Mutating an antibody against a LytR C-terminal domain

The starting design was an antibody Fv, a paired heavy and light variable domain, set against a LytR C-terminal domain-containing protein from an Acidimicrobiaceae bacterium. All structures and binding outcomes here were computed, and none was measured in the lab. Residues are numbered sequentially along each chain, not by an antibody numbering scheme.

Target sequence: MRVANATTINGLAGKVTDFLAGKGYDVVAPVNANSYLSATTIYYAPGFLYSADSLAEDLALSPASVAPYSSSVPLNLPEEDITVLAGPDLSILANG

Starting design: VH: EVQLVQSGRGLVRPGGSLRLSCAASGFTFSDHHMSWVRQGPGMGLEWVSTIFRLGTIIYYVDSVKGRFTISRDNSKDTLFLHMTSLRAEDTAVYYCAKLGDTRKSTSEMESWGQGTLVTVSS VL: DIVMTQSPSTLSASVGDRVTITCRASQSAYKYVAWYQQKPGKAPKLLMYKADTLETGVPSRFSGSGSGTEFTLTISSLQTDDFATYYCQKANDRPYTFGPGTKVEIK

A model of the two together, with the target as the first chain:
Amino acid sequence: MRVANATTINGLAGKVTDFLAGKGYDVVAPVNANSYLSATTIYYAPGFLYSADSLAEDLALSPASVAPYSSSVPLNLPEEDITVLAGPDLSILANG
Amino acid sequence: EVQLVQSGRGLVRPGGSLRLSCAASGFTFSDHHMSWVRQGPGMGLEWVSTIFRLGTIIYYVDSVKGRFTISRDNSKDTLFLHMTSLRAEDTAVYYCAKLGDTRKSTSEMESWGQGTLVTVSS
Amino acid sequence: DIVMTQSPSTLSASVGDRVTITCRASQSAYKYVAWYQQKPGKAPKLLMYKADTLETGVPSRFSGSGSGTEFTLTISSLQTDDFATYYCQKANDRPYTFGPGTKVEIK
């Protein structure tokens, strides 16, 4: 999976990546998203909803944060099975 | 050895309530989502509910929404199903089941409890 | 809601027969179907997951295939221990619905 920073908070995607790696997730290098979000969205490829829901729980997010990939996803890189577009609601992970 | 040890059988009148328990051992309980599955007399398996490892994401089959509450106590490695407004069609053997590690992409039920018979009858 | 179906509902066979059980999903389950064996009075036992991956300790005479909406469980040479009811399950997404079961009986 990959984390993308959808905020102006420096290093947020890196902090979220480190948190998820510590939980045993296989996380690739973080990137910046193409746009900002008001809340985190977890995008999943076909067949990955169970994993996306598990990830939402680990990040203290509701199931409403989970959505299937679409053409409106603000990324320039090839899609992973799951992408976390880190919004300001994950800013607490940057403070630790 | 993975073990899921369930509470004993229950007999309840329609409209009654019952709480089932499932005590886990032999694995790190808080690393696994858990489910309840039931089987009516002579019937197939029906998924009832799933609770995620931290207890904050919960799903129910439509027929039990508003009547059943799944919960877990990760400090005591125990899963619960609180059943209210019980109906004759809720008569079944209820199994608890351990799902795979949360990093897996699928929710296969790796280990099962022995089952608890719940009878709802006048 | 997704519907899972199985065929046949009951199958009569002899020891040594090749047995095939089919499972169909009303929507794609991709490859994320699990198979369970249940004997009378016992809890189900996981046989297979991700359509074709054998659970540890399950005999190699069991095999699976399929993706999308159609899946099969095959027993290459039926043994006396294999007379049971078999269930498929959609395992990738809520609801985690089971098929209605296929009972394999002695002919």
């Amino acid at each position: 999976m990959r984390v993308a920073n959808a905020t102006t908070i420096n290093g947020l995607a890196g902090k979220v990546t480190d948190f998820l790696a510590g939980k045993g997730y296989d996380v690739v290098a973080p990137v910046n998203a193409n746009s900002y979000l008001s809340a985190t969205t977890i995008y999943y490829a076909p067949g990955f909803l169970y994993s996306a829901d598990s990830l939402a729980e680990d990040l203290a997010l509701s199931p409403a944060s989970v959505a299937p990939y679409s053409s409106s996803v603000p990324l320039n890189l090839p899609e992973e099975d799951i992408t976390v577009l880190a919004g300001p609601d994950l800013s607490i992970l940057a403070n630790g | 050895e993975v073990q899921l040890v369930q509470s004993g059988r229950g007999l309840v009148r329609p409209g009654g309530s019952l709480r089932l328990s499932c005590a886990a051992s032999g694995f790190t309980f808080s690393d696994h989502h858990m489910s309840w599955v039931r089987q009516g007399p002579g019937m197939g398996l029906e998924w009832v509910s799933t609770i995620f490892r931290l207890g904050t994401i919960i799903y129910y089959v439509d027929s039990v929404k508003g009547r059943f509450t799944i919960s877990r106590d990760n400090s005591k490695d125990t899963l619960f199903l609180h059943m209210t407004s019980l109906r004759a069609e809720d008569t079944a053997v209820y199994y608890c089941a351990k799902l795979g590690d949360t990093r897996k992409s699928t929710s296969e039920m790796e280990s099962w409890g022995q089952g608890t018979l719940v009878t709802v009858s006048s | 809601d997704i519907v899972m179906t199985q065929s046949p509902s009951t199958l009569s066979a002899s020891v040594g027969d090749r047995v095939t059980i089919t499972c169909r999903a009303s929507q794609s389950a991709y490859k994320y179907v699990a198979w369970y064996q249940q004997k009378p009075g016992k809890a189900p036992k996981l046989l297979m997951y991700k359509a074709d991956t054998l659970e540890t300790g399950v005999p190699s005479r069991f095999s699976g295939s399929g993706s999308g909406t159609e899946f099969t469980l095959t027993i290459s040479s039926l043994q006396t221990d294999d007379f049971a009811t078999y269930y498929c399950q959609k395992a990738n997404d809520r609801p985690y619905t089971f098929g209605p079961g296929t009972k394999v009986e002695i002919k």

The antibody sat over a helical stretch of the target running from L49 to D58. Target Y50 lay among heavy H33, F52, L99 and S107 and light Y96, and its backbone hydrogen-bonded to that of light N92. Heavy CDR-H2, from R53 to I57, offered backbone hydrogen bonds to target E57. Salt bridges joined heavy R53 to target D58 and light R94 to target D53. At the edges, heavy R103 rested against target G24 and Y25, and light CDR-L1 covered the target loop at P46 and G47.

Each design below added mutations to the template, meaning the best design up to that point, and was compared with it.

1. When the binder carried heavy S107D and light N92Y, its predicted affinity fell sharply. Both original residues had met target Y50, the serine by close contact and the asparagine through its backbone. The mutant could not be placed on the target with confidence, leaving no new contacts to read. A charge beside the target's ring or extra bulk in CDR-L3 could each have been responsible. The template was kept.

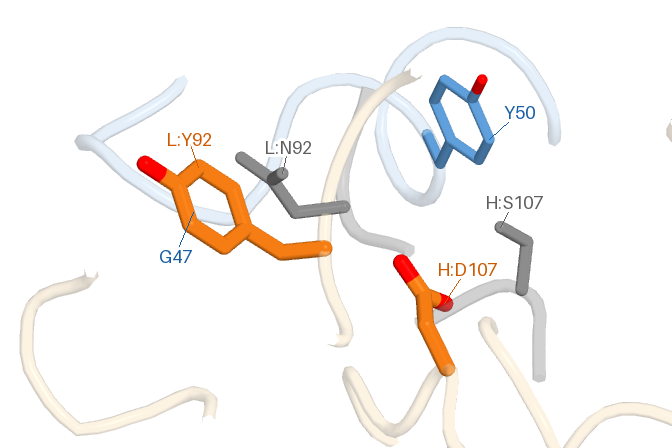
Light N92Y and heavy S107D near target G47 and Y50, with old side chains in gray, new ones in orange and target residues in blue. Dashes in these pictures mark polar contacts in a single prediction; the description keeps to bonds found in a majority of the models.

2. With heavy R53K, heavy S105N and light N92D, predicted binding came out stronger. Heavy K53 kept the salt bridge to target D58 and shed the arginine's close approach to the like-charged target K23. Heavy S105 had only leaned on target F48, whereas the asparagine also hydrogen-bonded to target G47 and S51. Light D92 lost the backbone bond to target Y50, although heavy G100 gained one to that residue. Less repulsion and better hydrogen bonding were both plausible reasons for the gain. All three mutations entered the template.

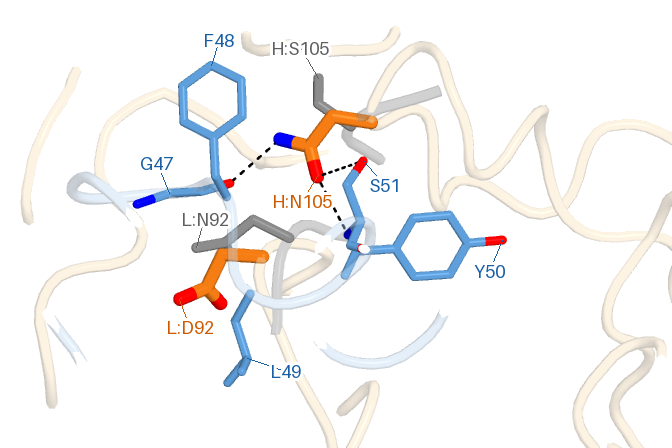
Heavy S105N and light N92D beside target G47, F48, L49, Y50 and S51.

3. The design with heavy R103S and light Y30T was predicted to match the template. Heavy S103 still touched target G24 and Y25 but gave up the arginine's hydrogen bond to the backbone of target K23. Light T30 held on to target P46 and lost G47. Shortening both side chains cost little overall, suggesting that these edges of the site were tolerant. Neither mutation was adopted.

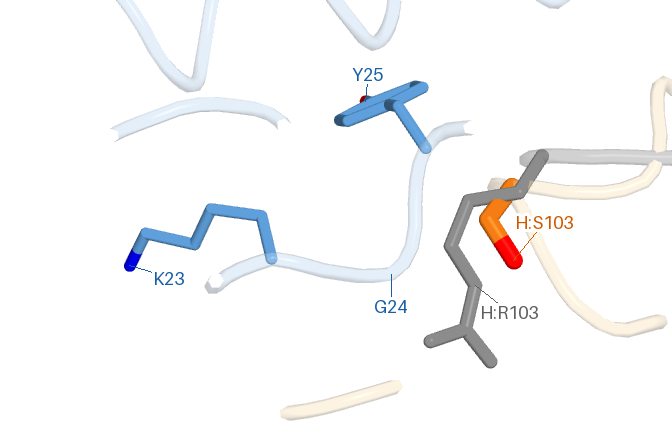
Heavy R103S next to target K23, G24 and Y25.

4. For heavy H33D, heavy T56S and light D92N, the computed verdict was neutral. Heavy H33 had lain against target Y50 and S54 and hydrogen-bonded to the latter. The aspartate bonded to target Y50 instead, but brought a negative charge close to target E57. Heavy S56 preserved the threonine's hydrogen bonds to that glutamate with less surface contact, while light N92 restored the backbone bond to target Y50 and added one to G47. Gains and losses may have cancelled, and the template stood.

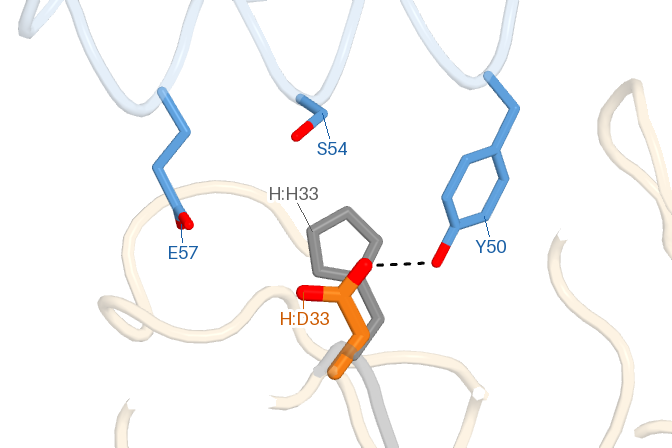
Heavy H33D among target Y50, S54 and E57.

5. After heavy Y59G, heavy K104S and light D92M, the complex was predicted to form less readily. Heavy Y59 had only grazed target D53 and P63, and heavy K104 had only grazed target S51. Their smaller replacements made no lasting contact, while light M92 settled against target G47. Such faint lost contacts did not explain the decline well, though glycine may have loosened the strand beside CDR-H2. The design was dropped.

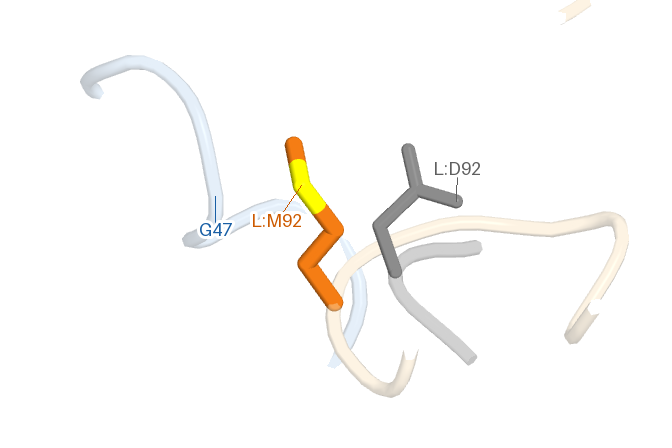
Light D92M beside target G47.

6. Heavy F52K, R103Y and S107K together greatly weakened predicted binding, and no reliable complex emerged. In the template, heavy F52 had lain across target D53, S54 and E57, heavy R103 had reached target K23 to Y25, and heavy S107 had touched target Y50. Lysine might seem a natural partner for an acidic helix, but charged groups are costly to bury, and that may have counted against both lysines. The template was unchanged.

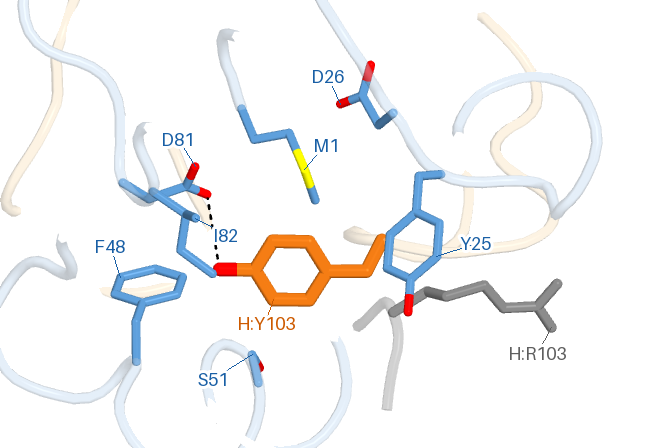
Heavy R103Y with nearby target residues, including Y25, D26, F48 and S51.

7. Once the binder carried heavy L99V and N105S, its predicted affinity fell. Leucine had pressed against target Y50, and the shorter valine scarcely reached it. Heavy S105 retained contact with target F48 and a hydrogen bond to S51, but lost the asparagine's bonds to the target backbone at G47 and S51. Either change could have mattered, with thinner cover over target Y50 one reasonable explanation. Neither was carried forward.

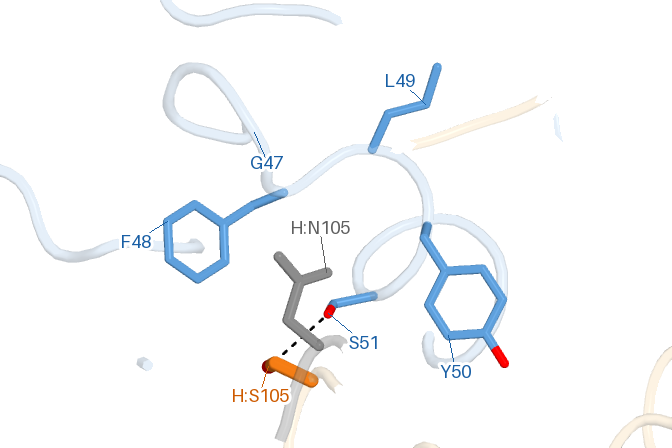
Heavy N105S alongside target G47 to S51.

8. With heavy T56S, heavy N105S and light R94F, modelled binding came out weaker. Heavy S56 reproduced the threonine's contacts with target E57, and heavy S105 again lost the bond to target G47. Light R94 had formed a salt bridge with target D53, whereas phenylalanine found no steady partner. Removing a positive charge near that aspartate may have hurt, but its effect could not be separated from the others. The template stayed.

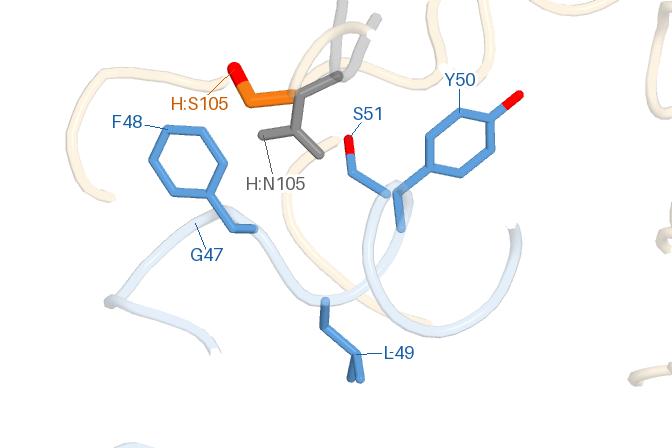
Heavy N105S facing target G47, F48, L49, Y50 and S51.

9. Heavy L54Y, I57V and G100L gave a large loss in predicted affinity. Heavy Y54 kept the leucine's contacts with target E57 and even added a hydrogen bond to D58. Heavy V57 still touched target P63 but lost the isoleucine's hold on E57. Heavy L100 merely brushed target Y50, where glycine had made a backbone hydrogen bond. Glycine allows backbone shapes that leucine disfavors, so CDR-H3 may have been distorted. The design was set aside.

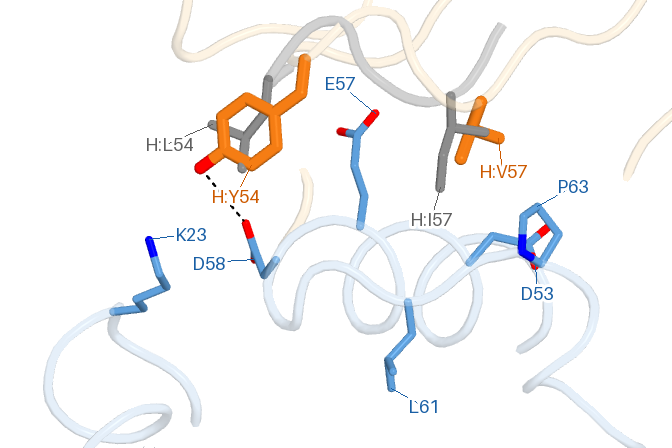
Heavy I57V and L54Y near target D53, E57, D58 and P63.

10. For heavy F52D and light D93W, the computed verdict was strongly unfavorable, with no trustworthy placement on the target. Heavy F52 had sat against target D53, S54 and E57, so an aspartate there would probably have faced repulsion from both acids as well as removing the ring's broad surface. Light D93 had touched target L49, and tryptophan may have been too large for that spot. Neither mutation was kept.

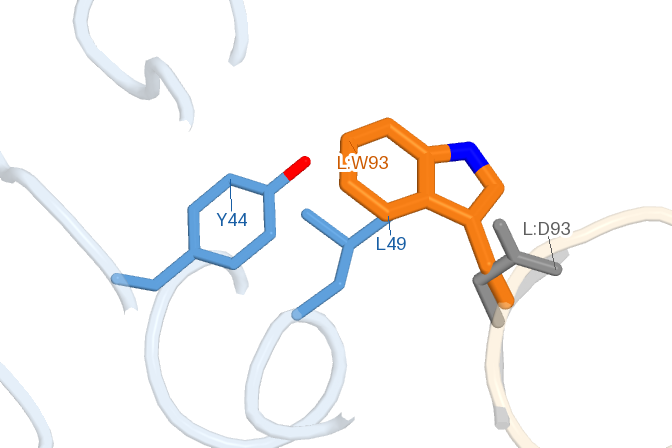
Light D93W near target Y44 and L49, with the variant laid onto the earlier design's pose.

11. After heavy T102S and light Y30I, the complex was predicted to form more readily. Heavy S102 kept the threonine's contact with target Y50 and its backbone bond to S51, and turned a simple contact with target S54 into a hydrogen bond. Light I30 stayed on target P46 but left G47. Elsewhere, heavy F52 regained target Y50 and heavy Y59 bonded to target D53, although light R94 lost its salt bridge. The smaller serine may have let the antibody seat better on the helix. This design became the template.

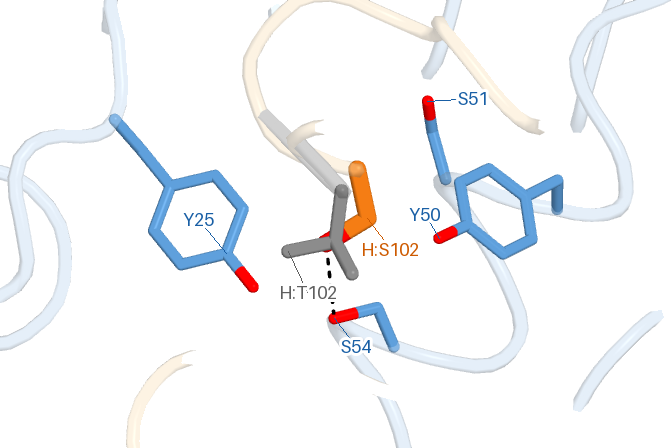
Heavy T102S with target Y25, Y50, S51 and S54.

12. Heavy F52H, T56S and I58M severely weakened predicted binding and left the complex without a dependable structure. Heavy F52 had been covering target Y50, D53 and S54. Heavy I58 had no steady target contact, and heavy T56S had preserved its hydrogen bonds to target E57 in earlier designs. Suspicion therefore fell on the smaller, more polar histidine, especially as every design replacing heavy F52 had fared this way, though always alongside other mutations. The template was retained.

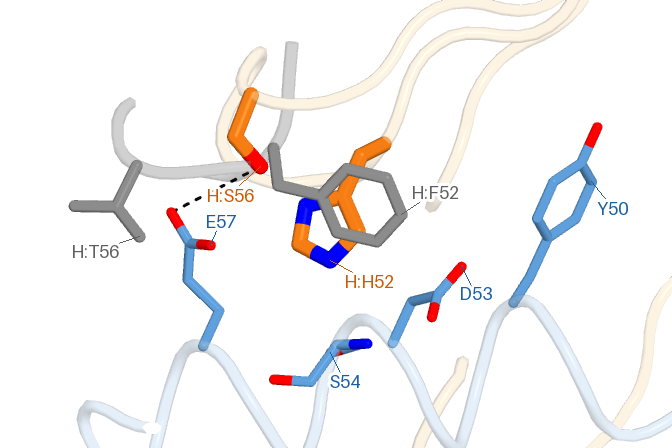
Heavy F52H and T56S against target Y50, D53, S54 and E57.

13. When the binder carried heavy Y59L and G100L, its predicted affinity dropped steeply. Heavy Y59 had both touched and hydrogen-bonded to target D53, and leucine, shorter and without a hydroxyl, did neither. As in design 9, heavy L100 lost the glycine's backbone bond to target Y50. The repeat strengthened the case for glycine without isolating it. The template did not change.

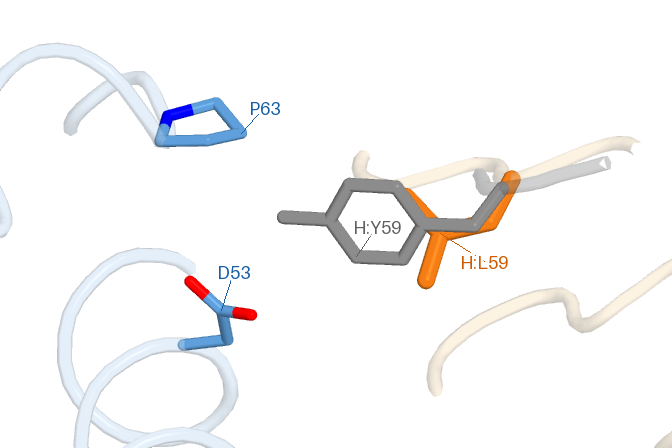
Heavy Y59L near target D53 and P63.

14. With heavy N105S and S107A, predicted binding came out much stronger. Heavy S105 gave up the asparagine's hydrogen bonds to target G47 and S51 and made only glancing contact, while heavy A107 lay against target Y50 as the serine had. Heavy I57 gained target A56, heavy Y59 gained target P63, and light K31 replaced light I30 on target P46. A small nonpolar side chain may have suited the target's ring better than a hydroxyl. Heavy N105S had also appeared in two weaker designs, which pointed toward the alanine, but the backgrounds differed and the contacts did not explain so large a gain. Both mutations joined the template.

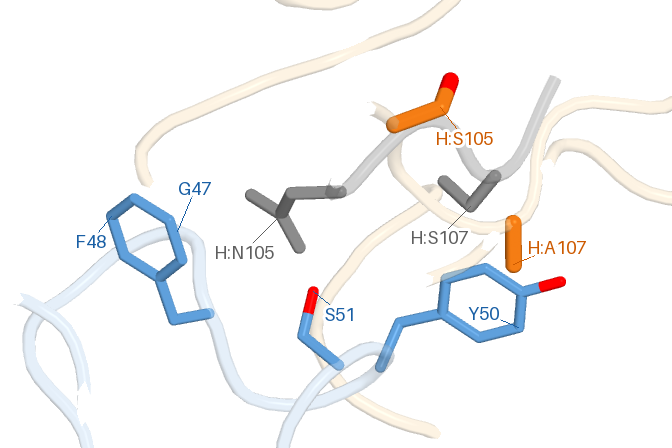
Heavy N105S and S107A near target G47, F48, Y50 and S51.

15. Heavy A107Y and light R94E produced a large loss in predicted affinity. Heavy Y107 still touched target Y50 and added hydrogen bonds to S51. Light R94 had been lying against target L49 and once more pairing with D53, and glutamate lost both interactions. Heavy I57 also came away from target A56, and heavy Y59 from target D53 and P63. The bulky tyrosine may have shifted the antibody, and the reversed charge may have been unwelcome near the target's aspartate. The design was not adopted.

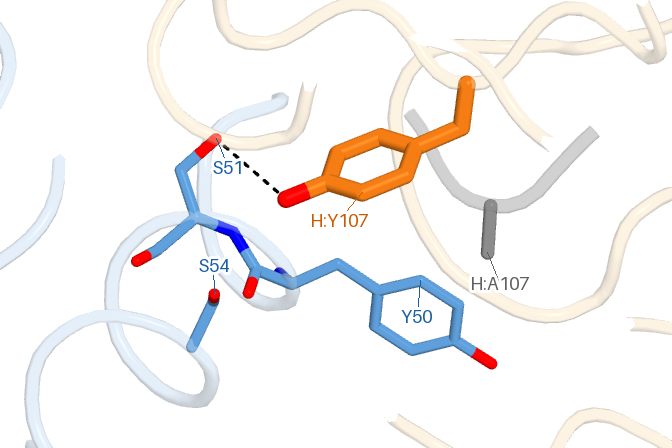
Heavy A107Y beside target Y50, S51 and S54.

Design 14 was the best overall, with a confidently modelled interface and far stronger predicted binding than the start. It carried heavy R53K, T102S and S107A and light Y30I and N92D, while heavy position 105 had returned to its original serine.

Final design: VH: EVQLVQSGRGLVRPGGSLRLSCAASGFTFSDHHMSWVRQGPGMGLEWVSTIFKLGTIIYYVDSVKGRFTISRDNSKDTLFLHMTSLRAEDTAVYYCAKLGDSRKSTAEMESWGQGTLVTVSS VL: DIVMTQSPSTLSASVGDRVTITCRASQSAIKYVAWYQQKPGKAPKLLMYKADTLETGVPSRFSGSGSGTEFTLTISSLQTDDFATYYCQKADDRPYTFGPGTKVEIK

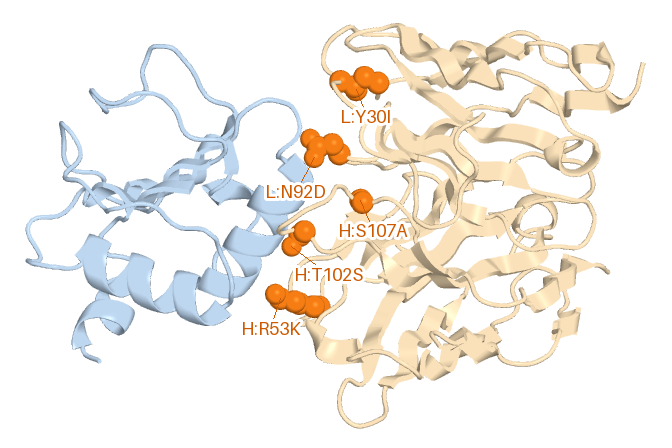
The whole final complex, with the target in pale blue, the binder in pale orange and side chains that differ from the start as orange spheres.

What this target wants has to be inferred from mutations made in groups, but the predictions favored a close fit around target Y50. That meant phenylalanine at heavy 52, leucine at heavy 99, glycine at heavy 100 and a small, uncharged residue at heavy 107, with alanine in the best design. Serine at heavy 102 and histidine at heavy 33 supplied hydrogen bonds to neighboring target S54.

Along the acidic face of the helix, the predictions favored a CDR-H2 backbone bonded to target E57, supported by a hydroxyl at heavy 56 and isoleucine at heavy 57. They also favored lysine at heavy 53 for target D58, and tyrosine at heavy 59 and arginine at light 94 for target D53. Heavy 103 and light 30 appeared more forgiving. The changes to avoid, on these predictions, were polar or charged replacements for heavy F52, charge or bulk at heavy 107, leucine at heavy 100, and loss of heavy Y59 or light R94. Extra hydrogen bonds alone were a poor guide, since some of the weakest designs gained them and the best one gave some up.